Interviewer: How does the starting nanobody sit on its target, a DUF6916 domain-containing protein from Entotheonella?

The nanobody is: EVQLVESGGGLVRAGGSLRLSCAASLRGISTSGLGVGWFRQDPGKEREFVAAISWNIDYTSYPDSVKGRFTISKDNARNAVYLQMNNLKPEDTAVYYCAVGKFGYLGFSEVDYWGQGTQVTVSS

The target is: MARSLTPATFEGHEQETFYLMADETLVACELVEVERIKMPPPKKWGSAGHPLREEPFKIVFRGPLEHLLPQRTYPVRHDGLGELGGIFVVPIDKDEKGYYYEAIFN

A model of the two together, with the target as the first chain:
């Protein structure tokens, strides 16, 4: 189920709320970026990760400053899209609006 | 303009410790999603990821080969990034490079800048 996620799943839902299930807590995050990956992988260490997916992409969520989510897979839900399955996220940044989490689908 | 200058390399016996420093001047680049860290390289081989720290949240990443032995840290007041290397093994012998790029799952999703490197030699 979650394995069928494509860029089209998320495109058009920027600025909408997605809920990441952290144990027993739903953490409300905003989808702030969807980017299709078009560039060839870096020559060095990235070469070993040649994409197997025909449409590699990334998304970025922004969550509240009260909840730094550690790097792991979280079940994700959206009111319109329903249950999206587990998505692996990495905290990558923060600013005054929240923490930013990247998920890469390759 | 980005400038990365490594120091602290040298010769040490197995089981010993070294602390590498990277003086990092990051003028003219966005810190959004930025990572700073370390790679190492044996002659004739590709550079191997060693450690990374996210610039804005201080989140750290290490491969299993060094986890528990190496610690990355940064000091924003001094524009410095450090790699504390403990319980060194001959296999840790390499040129160590400071790196700056986009922080991600494997430490970096992209490396944009490299330092010139500092030699670490671990004798048995």
């Amino acid at each position: 189920m979650a394995r069928s996620l494509t860029p089209a799943t998320f495109e058009g839902h920027e600025q909408e709320t997605f809920y990441l299930m952290a144990d027993e807590t739903l953490v409300a995050c905003e989808l702030v970026e969807v980017e299709r990956i078009k560039m060839p992988p870096p020559k060095k260490w990235g070469s070993a990760g040649h994409p197997l997916r025909e449409e590699p992409f990334k998304i970025v969520f922004r969550g509240p400053l009260e909840h730094l989510l550690p790097q792991r897979t979280y079940p994700v839900r959206h009111d319109g899209l329903g249950e999206l399955g587990g998505i692996f996220v990495v905290p990558i940044d923060k600013d005054e609006k929240g923490y930013y989490y990247e998920a890469i689908f390759n | 303009e980005v400038q990365l200058v490594e120091s602290g390399g040298g010769l040490v016996r197995a089981g010993g410790s070294l602390r590498l420093s990277c003086a990092a001047s990051l003028r003219g680049i966005s810190t959004s999603g930025l990572g700073v860290g370390w790679f190492r390289q044996d002659p004739g081989k590709e550079r191997e990821f060693v450690a990374a720290i996210s610039w804005n949240i201080d989140y750290t990443s290490y491969p299993d080969s060094v986890k528990g032995r190496f610690t990355i840290s940064k000091d924003n007041a001094r524009n410095a990034v450090y790699l504390q290397m403990n319980n060194l093994k001959p296999e840790d012998t390499a040129v160590y490079y400071c790196a700056v790029g986009k922080f991600g799952y494997l430490g970096f999703s992209e490396v944009d800048y490299w330092g010139q490197g500092t030699q670490v030699t671990v004798s048995s």

Designer: It has no reliably predicted placement. All structures and binding changes here come from computation, with no measurement to confirm them. Numbering runs sequentially along each chain, not by an antibody scheme, and each design is compared with the best so far, the reference.

Interviewer: What does N to G at position 56, in the binder's CDR2, do?

Designer: N56 has no dependable contacts to describe, and the predicted effect is negative. This design also lacks a clear placement, so contacts cannot explain why.

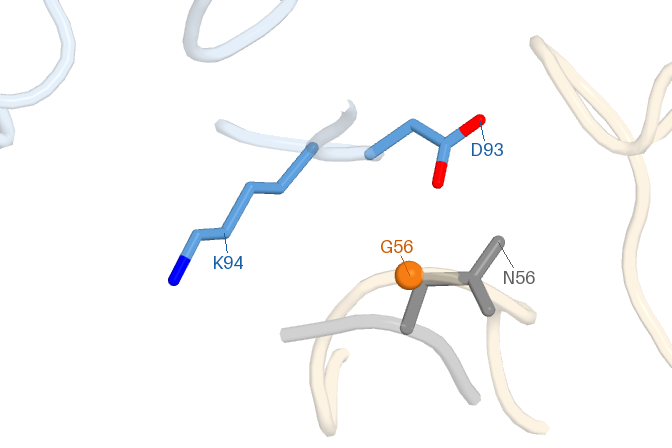
N to G at position 56, with the old side chain gray, the new residue orange and target D93 and K94 blue. Throughout, dashed lines are the polar contacts of just the one model drawn; only those that persist from model to model count as bonds in the text.

Interviewer: And G to L at position 33, in CDR1, with N to W at position 56?

Designer: Neither original residue has an identifiable partner. The pair underperforms in silico, and with the placement still uncertain, I can't blame either substitution individually.

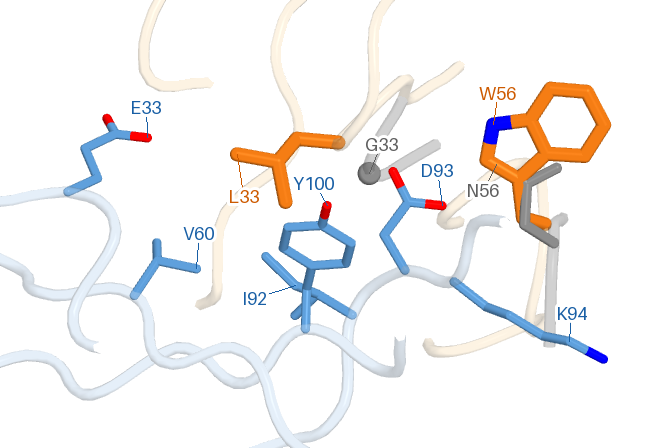
G to L at position 33 and N to W at position 56, with target E33, V60 and D93.

Interviewer: What about G to R at position 33?

Designer: G33 has no assignable contacts. Predicted affinity increases, and this becomes the reference. The binder now settles into place: R33 forms a salt bridge with target E33, rests against target V60 and D93, and makes a backbone hydrogen bond to D93. A long, positive side chain probably suits this acidic patch.

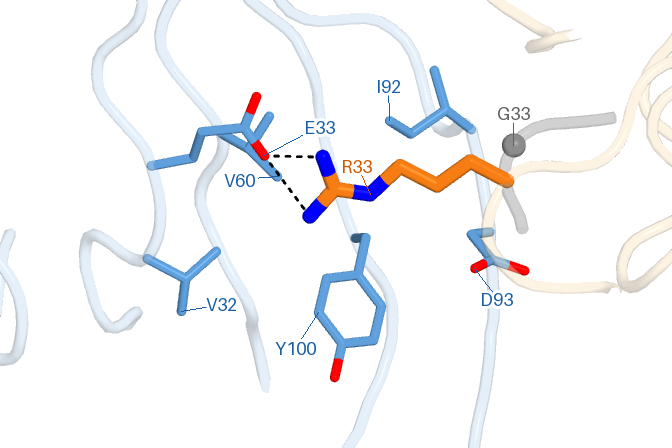
G to R at position 33, with target E33, V60 and D93.

Interviewer: Suppose we keep the charge, with R to K at position 33?

Designer: Arginine touches target E33, V60 and D93, and replacing it is predicted to weaken binding. Lysine keeps the salt bridge and backbone bond, trades target V60 for I92, and lies near the target's positive K58. Charge alone seems insufficient; arginine's broad, flat tip may fit better.

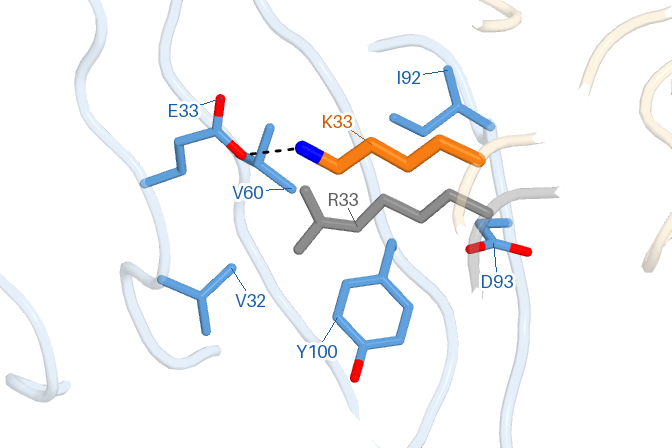
R to K at position 33, with target E33, V60 and I92.

Interviewer: How about Y to T at position 59, in CDR2?

Designer: Y59 hydrogen-bonds to target Q71 and leans on Q71 and V90. The predicted effect is strongly positive, giving a new reference. T59 hydrogen-bonds to the backbone of target P91, while binder L106 gains contact with target W45. The shorter side chain may let CDR2 lie closer to the target strand.

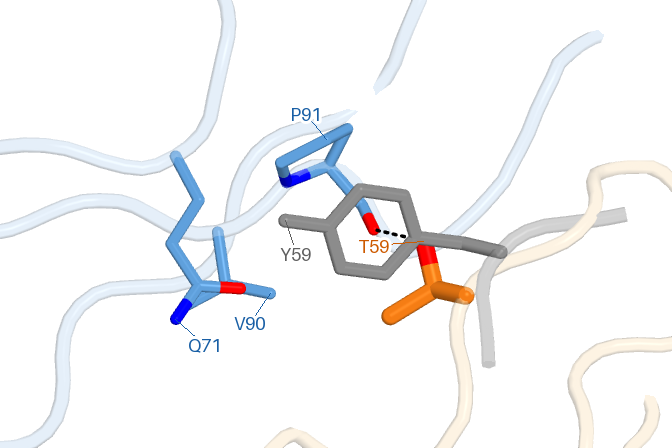
Y to T at position 59, with target Q71, V90 and P91.

Interviewer: And S to F at position 54?

Designer: S54 only grazes target I92. Predicted affinity is essentially unchanged, so serine stays. F54 lies against I92, and binder R33, F39 and F49 gain contacts, but F103 loses target I92 and L106 loses target W45. The gains and losses may cancel.

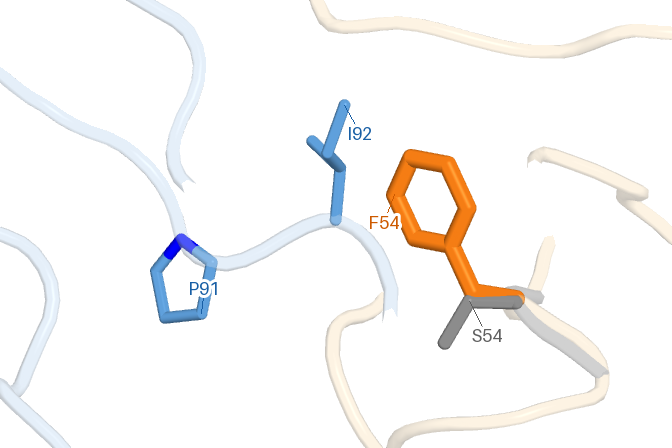
S to F at position 54, with target P91 and I92.

Interviewer: What comes of R to V at position 33 with Y to D at position 105, in CDR3?

Designer: R33 holds the bridge to target E33, while Y105 covers target F88, V90 and I104 and makes a backbone hydrogen bond to E102. This design is far inferior by the score and cannot be placed reliably. Valine cannot form the bridge, and aspartate brings charge to a hydrophobic patch; either could be responsible.

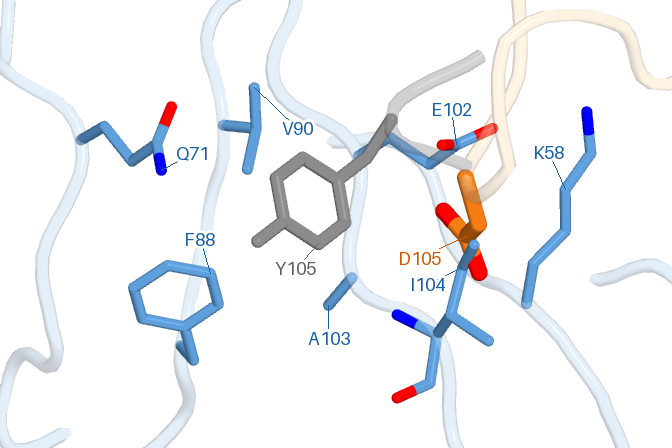
Y to D at position 105, overlaid on the reference pose, with target F88, V90 and I104.

Interviewer: Take G to S at position 104 with S to D at position 109.

Designer: G104 just brushes target E102, as S109 does target K58. The pair outperforms the reference in silico and replaces it. S104 hydrogen-bonds to E102, and D109 forms a salt bridge with K58, though near the target's negative E35 and E102. Binder Y105 gains packing against E102, R33 moves from target V60 to I92, and L106 leaves target W45. Either new polar link might explain the gain.

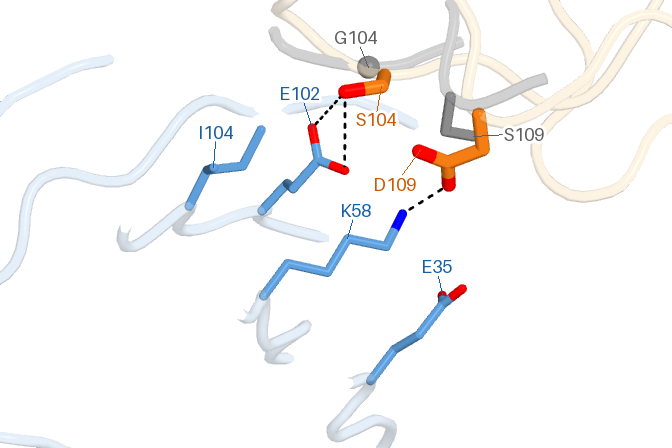
G to S at position 104 and S to D at position 109, with target E35, K58 and E102.

Interviewer: What about R to G at position 33 with L to P at position 106?

Designer: R33 engages target E33, I92 and D93, and L106 touches target I104. Predicted affinity decreases sharply. The binder shifts: G33 makes a backbone hydrogen bond to target Q71, P106 finds no lasting partner, and Y105 loses its packing against target E102 and I104. Losing arginine and constraining CDR3 with proline could both contribute.

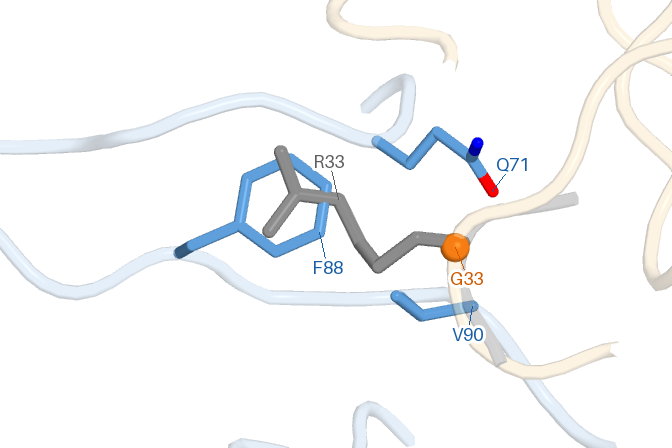
R to G at position 33, with the old binder overlaid on the new pose beside target Q71, F88 and V90.

Interviewer: And N to R at position 56?

Designer: N56 hydrogen-bonds to target D93. The predicted effect is neutral, so asparagine stays. R56 forms a salt bridge with D93 and a hydrogen bond to the backbone of target K94. The cost of immobilizing and desolvating arginine may offset those links.

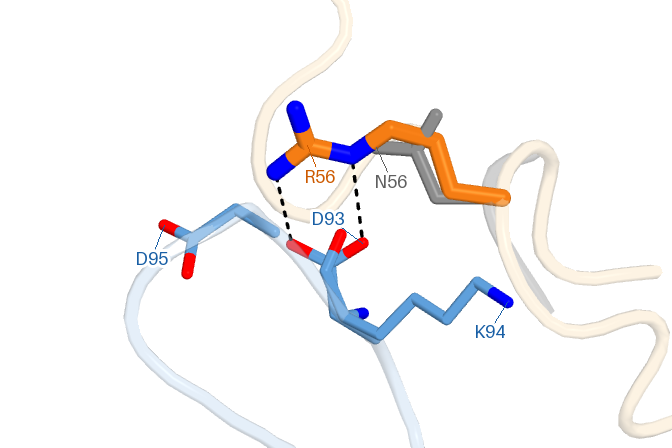
N to R at position 56, with target D93, K94 and D95.

Interviewer: What happens with D to S at position 109?

Designer: D109 pairs with target K58, close to E35 and E102. The two designs are about level by the score, and the reference keeps aspartate. Serine hardly reaches K58, so the bridge's attraction may be balanced by nearby repulsion. That points to S104 as the source of the earlier pair's gain.

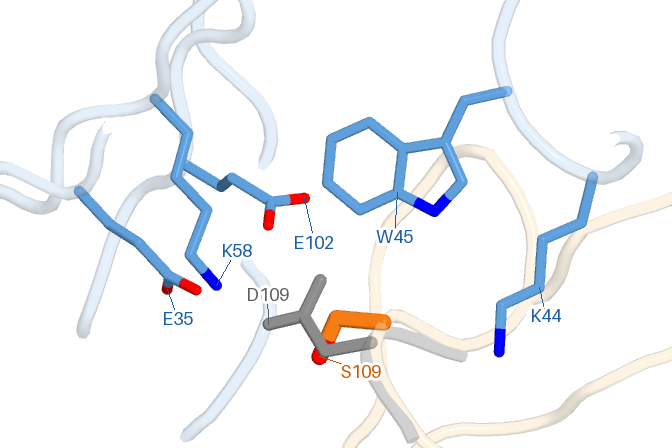
D to S at position 109, with target E35, K58 and E102.

Interviewer: How about R to G at position 33 with N to G at position 56?

Designer: Both original residues touch target D93, and R33 also reaches E33 and I92. Together the substitutions are predicted to weaken binding. G33 retains only the backbone bond to D93, and G56 merely skims target D93 and K94. Lost side-chain contacts probably explain it, though I can't apportion the effect.

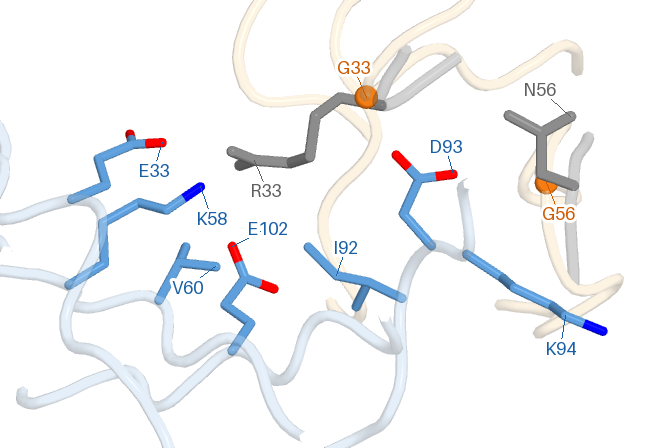
R to G at position 33 and N to G at position 56, with target E33, I92 and D93.

Interviewer: And R to I at position 33 with I to S at position 57?

Designer: R33 supplies its salt bridge, and I57 nestles among target P91, I92, D93 and Y99. The design underperforms badly in silico, with no trustworthy placement. It gives up both a charge pair and hydrophobic bulk, and either loss may matter.

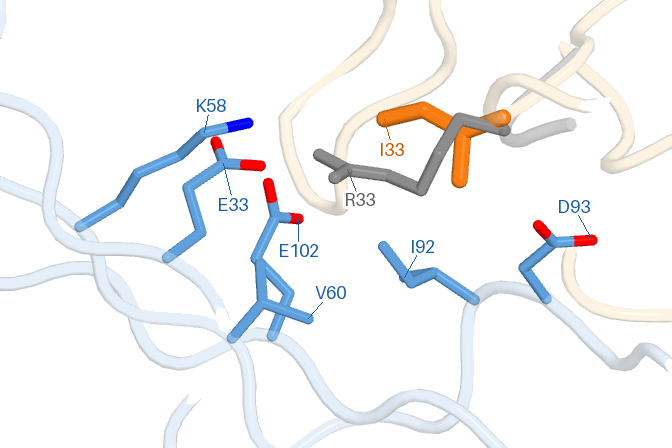
R to I at position 33, overlaid on the reference pose, with target E33, I92 and D93.

Interviewer: What does I to P at position 57 do?

Designer: Isoleucine occupies that same site by target P91 and Y99. The predicted effect is strongly negative, and the binder's placement becomes uncertain. Proline probably fills the site poorly and may also distort CDR2.

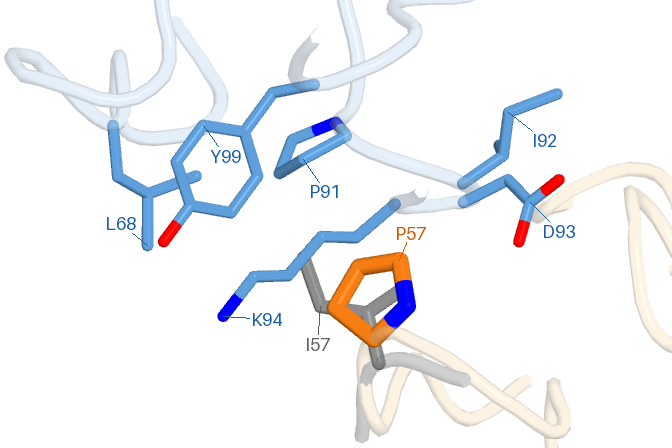
I to P at position 57, overlaid on the reference pose, with target P91, I92 and Y99.

Interviewer: And F to N at position 103?

Designer: F103 rests on target I92. Predicted affinity decreases, even though N103 hydrogen-bonds to the I92 backbone and binder F39 and L106 pick up target K44 and W45, respectively. Covering I92 with a nonpolar ring seems worth more than those additions.

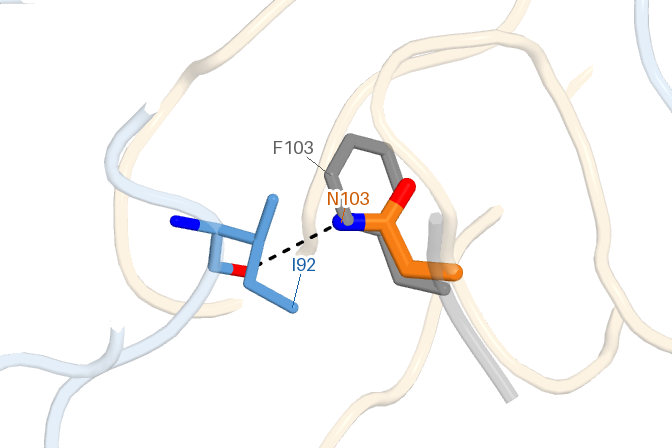
F to N at position 103, with target I92.

Interviewer: What about S to V at position 54 with I to R at position 57?

Designer: In this reference, S54 hydrogen-bonds to the backbone of target I92, and I57 contacts target P91 through D93, plus Y99. The pair is predicted to weaken binding greatly, and no dependable arrangement emerges. Valine lacks serine's hydroxyl, and arginine brings charge to a largely nonpolar contact; either or both may be the cause.

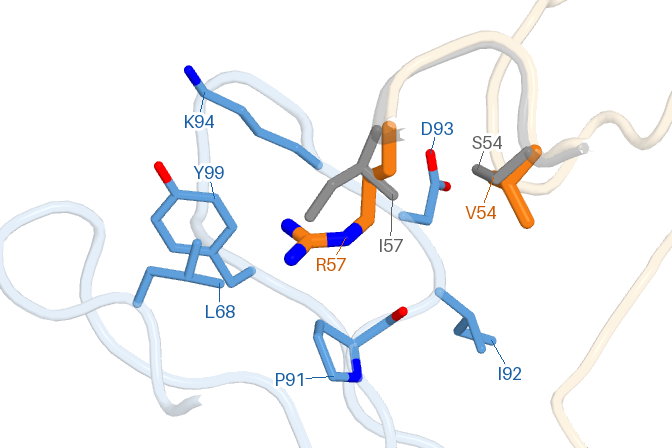
S to V at position 54 and I to R at position 57, overlaid on the reference pose, with target P91, I92 and Y99.

Interviewer: Which design is best overall?

Designer: The one combining G to R at position 33, Y to T at position 59, G to S at position 104 and S to D at position 109. It is far superior to the start by the score, and its interface is confidently predicted.

Its sequence is: EVQLVESGGGLVRAGGSLRLSCAASLRGISTSRLGVGWFRQDPGKEREFVAAISWNIDTTSYPDSVKGRFTISKDNARNAVYLQMNNLKPEDTAVYYCAVGKFSYLGFDEVDYWGQGTQVTVSS

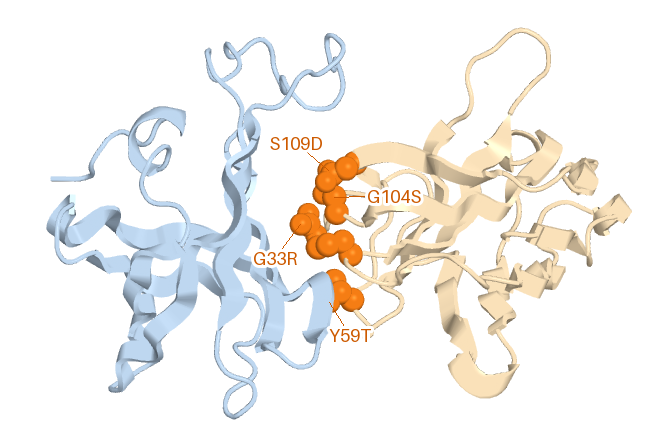
The final complex, with the target pale blue, the binder pale orange and side chains that differ from the start as orange spheres.

Interviewer: So what does this target want from a binder?

Designer: The predictions favor arginine at binder position 33, reaching target E33. Along the target strand from P91 to D93, they favor hydrophobic I57 and F103 from the binder, alongside compact hydrogen-bonding residues, notably T59. In CDR3, they favor S104 bonding to target E102. Binder Y105 and L106 cover the target's nonpolar patch of F88, V90 and I104, though neither is substituted alone.

They disfavor replacing R33, even with lysine, putting proline at 57, keeping bulky tyrosine at 59 or putting asparagine at 103. Extra contacts are no guarantee either: phenylalanine at 54 and salt bridges from 56 or 109 leave predicted affinity about the same.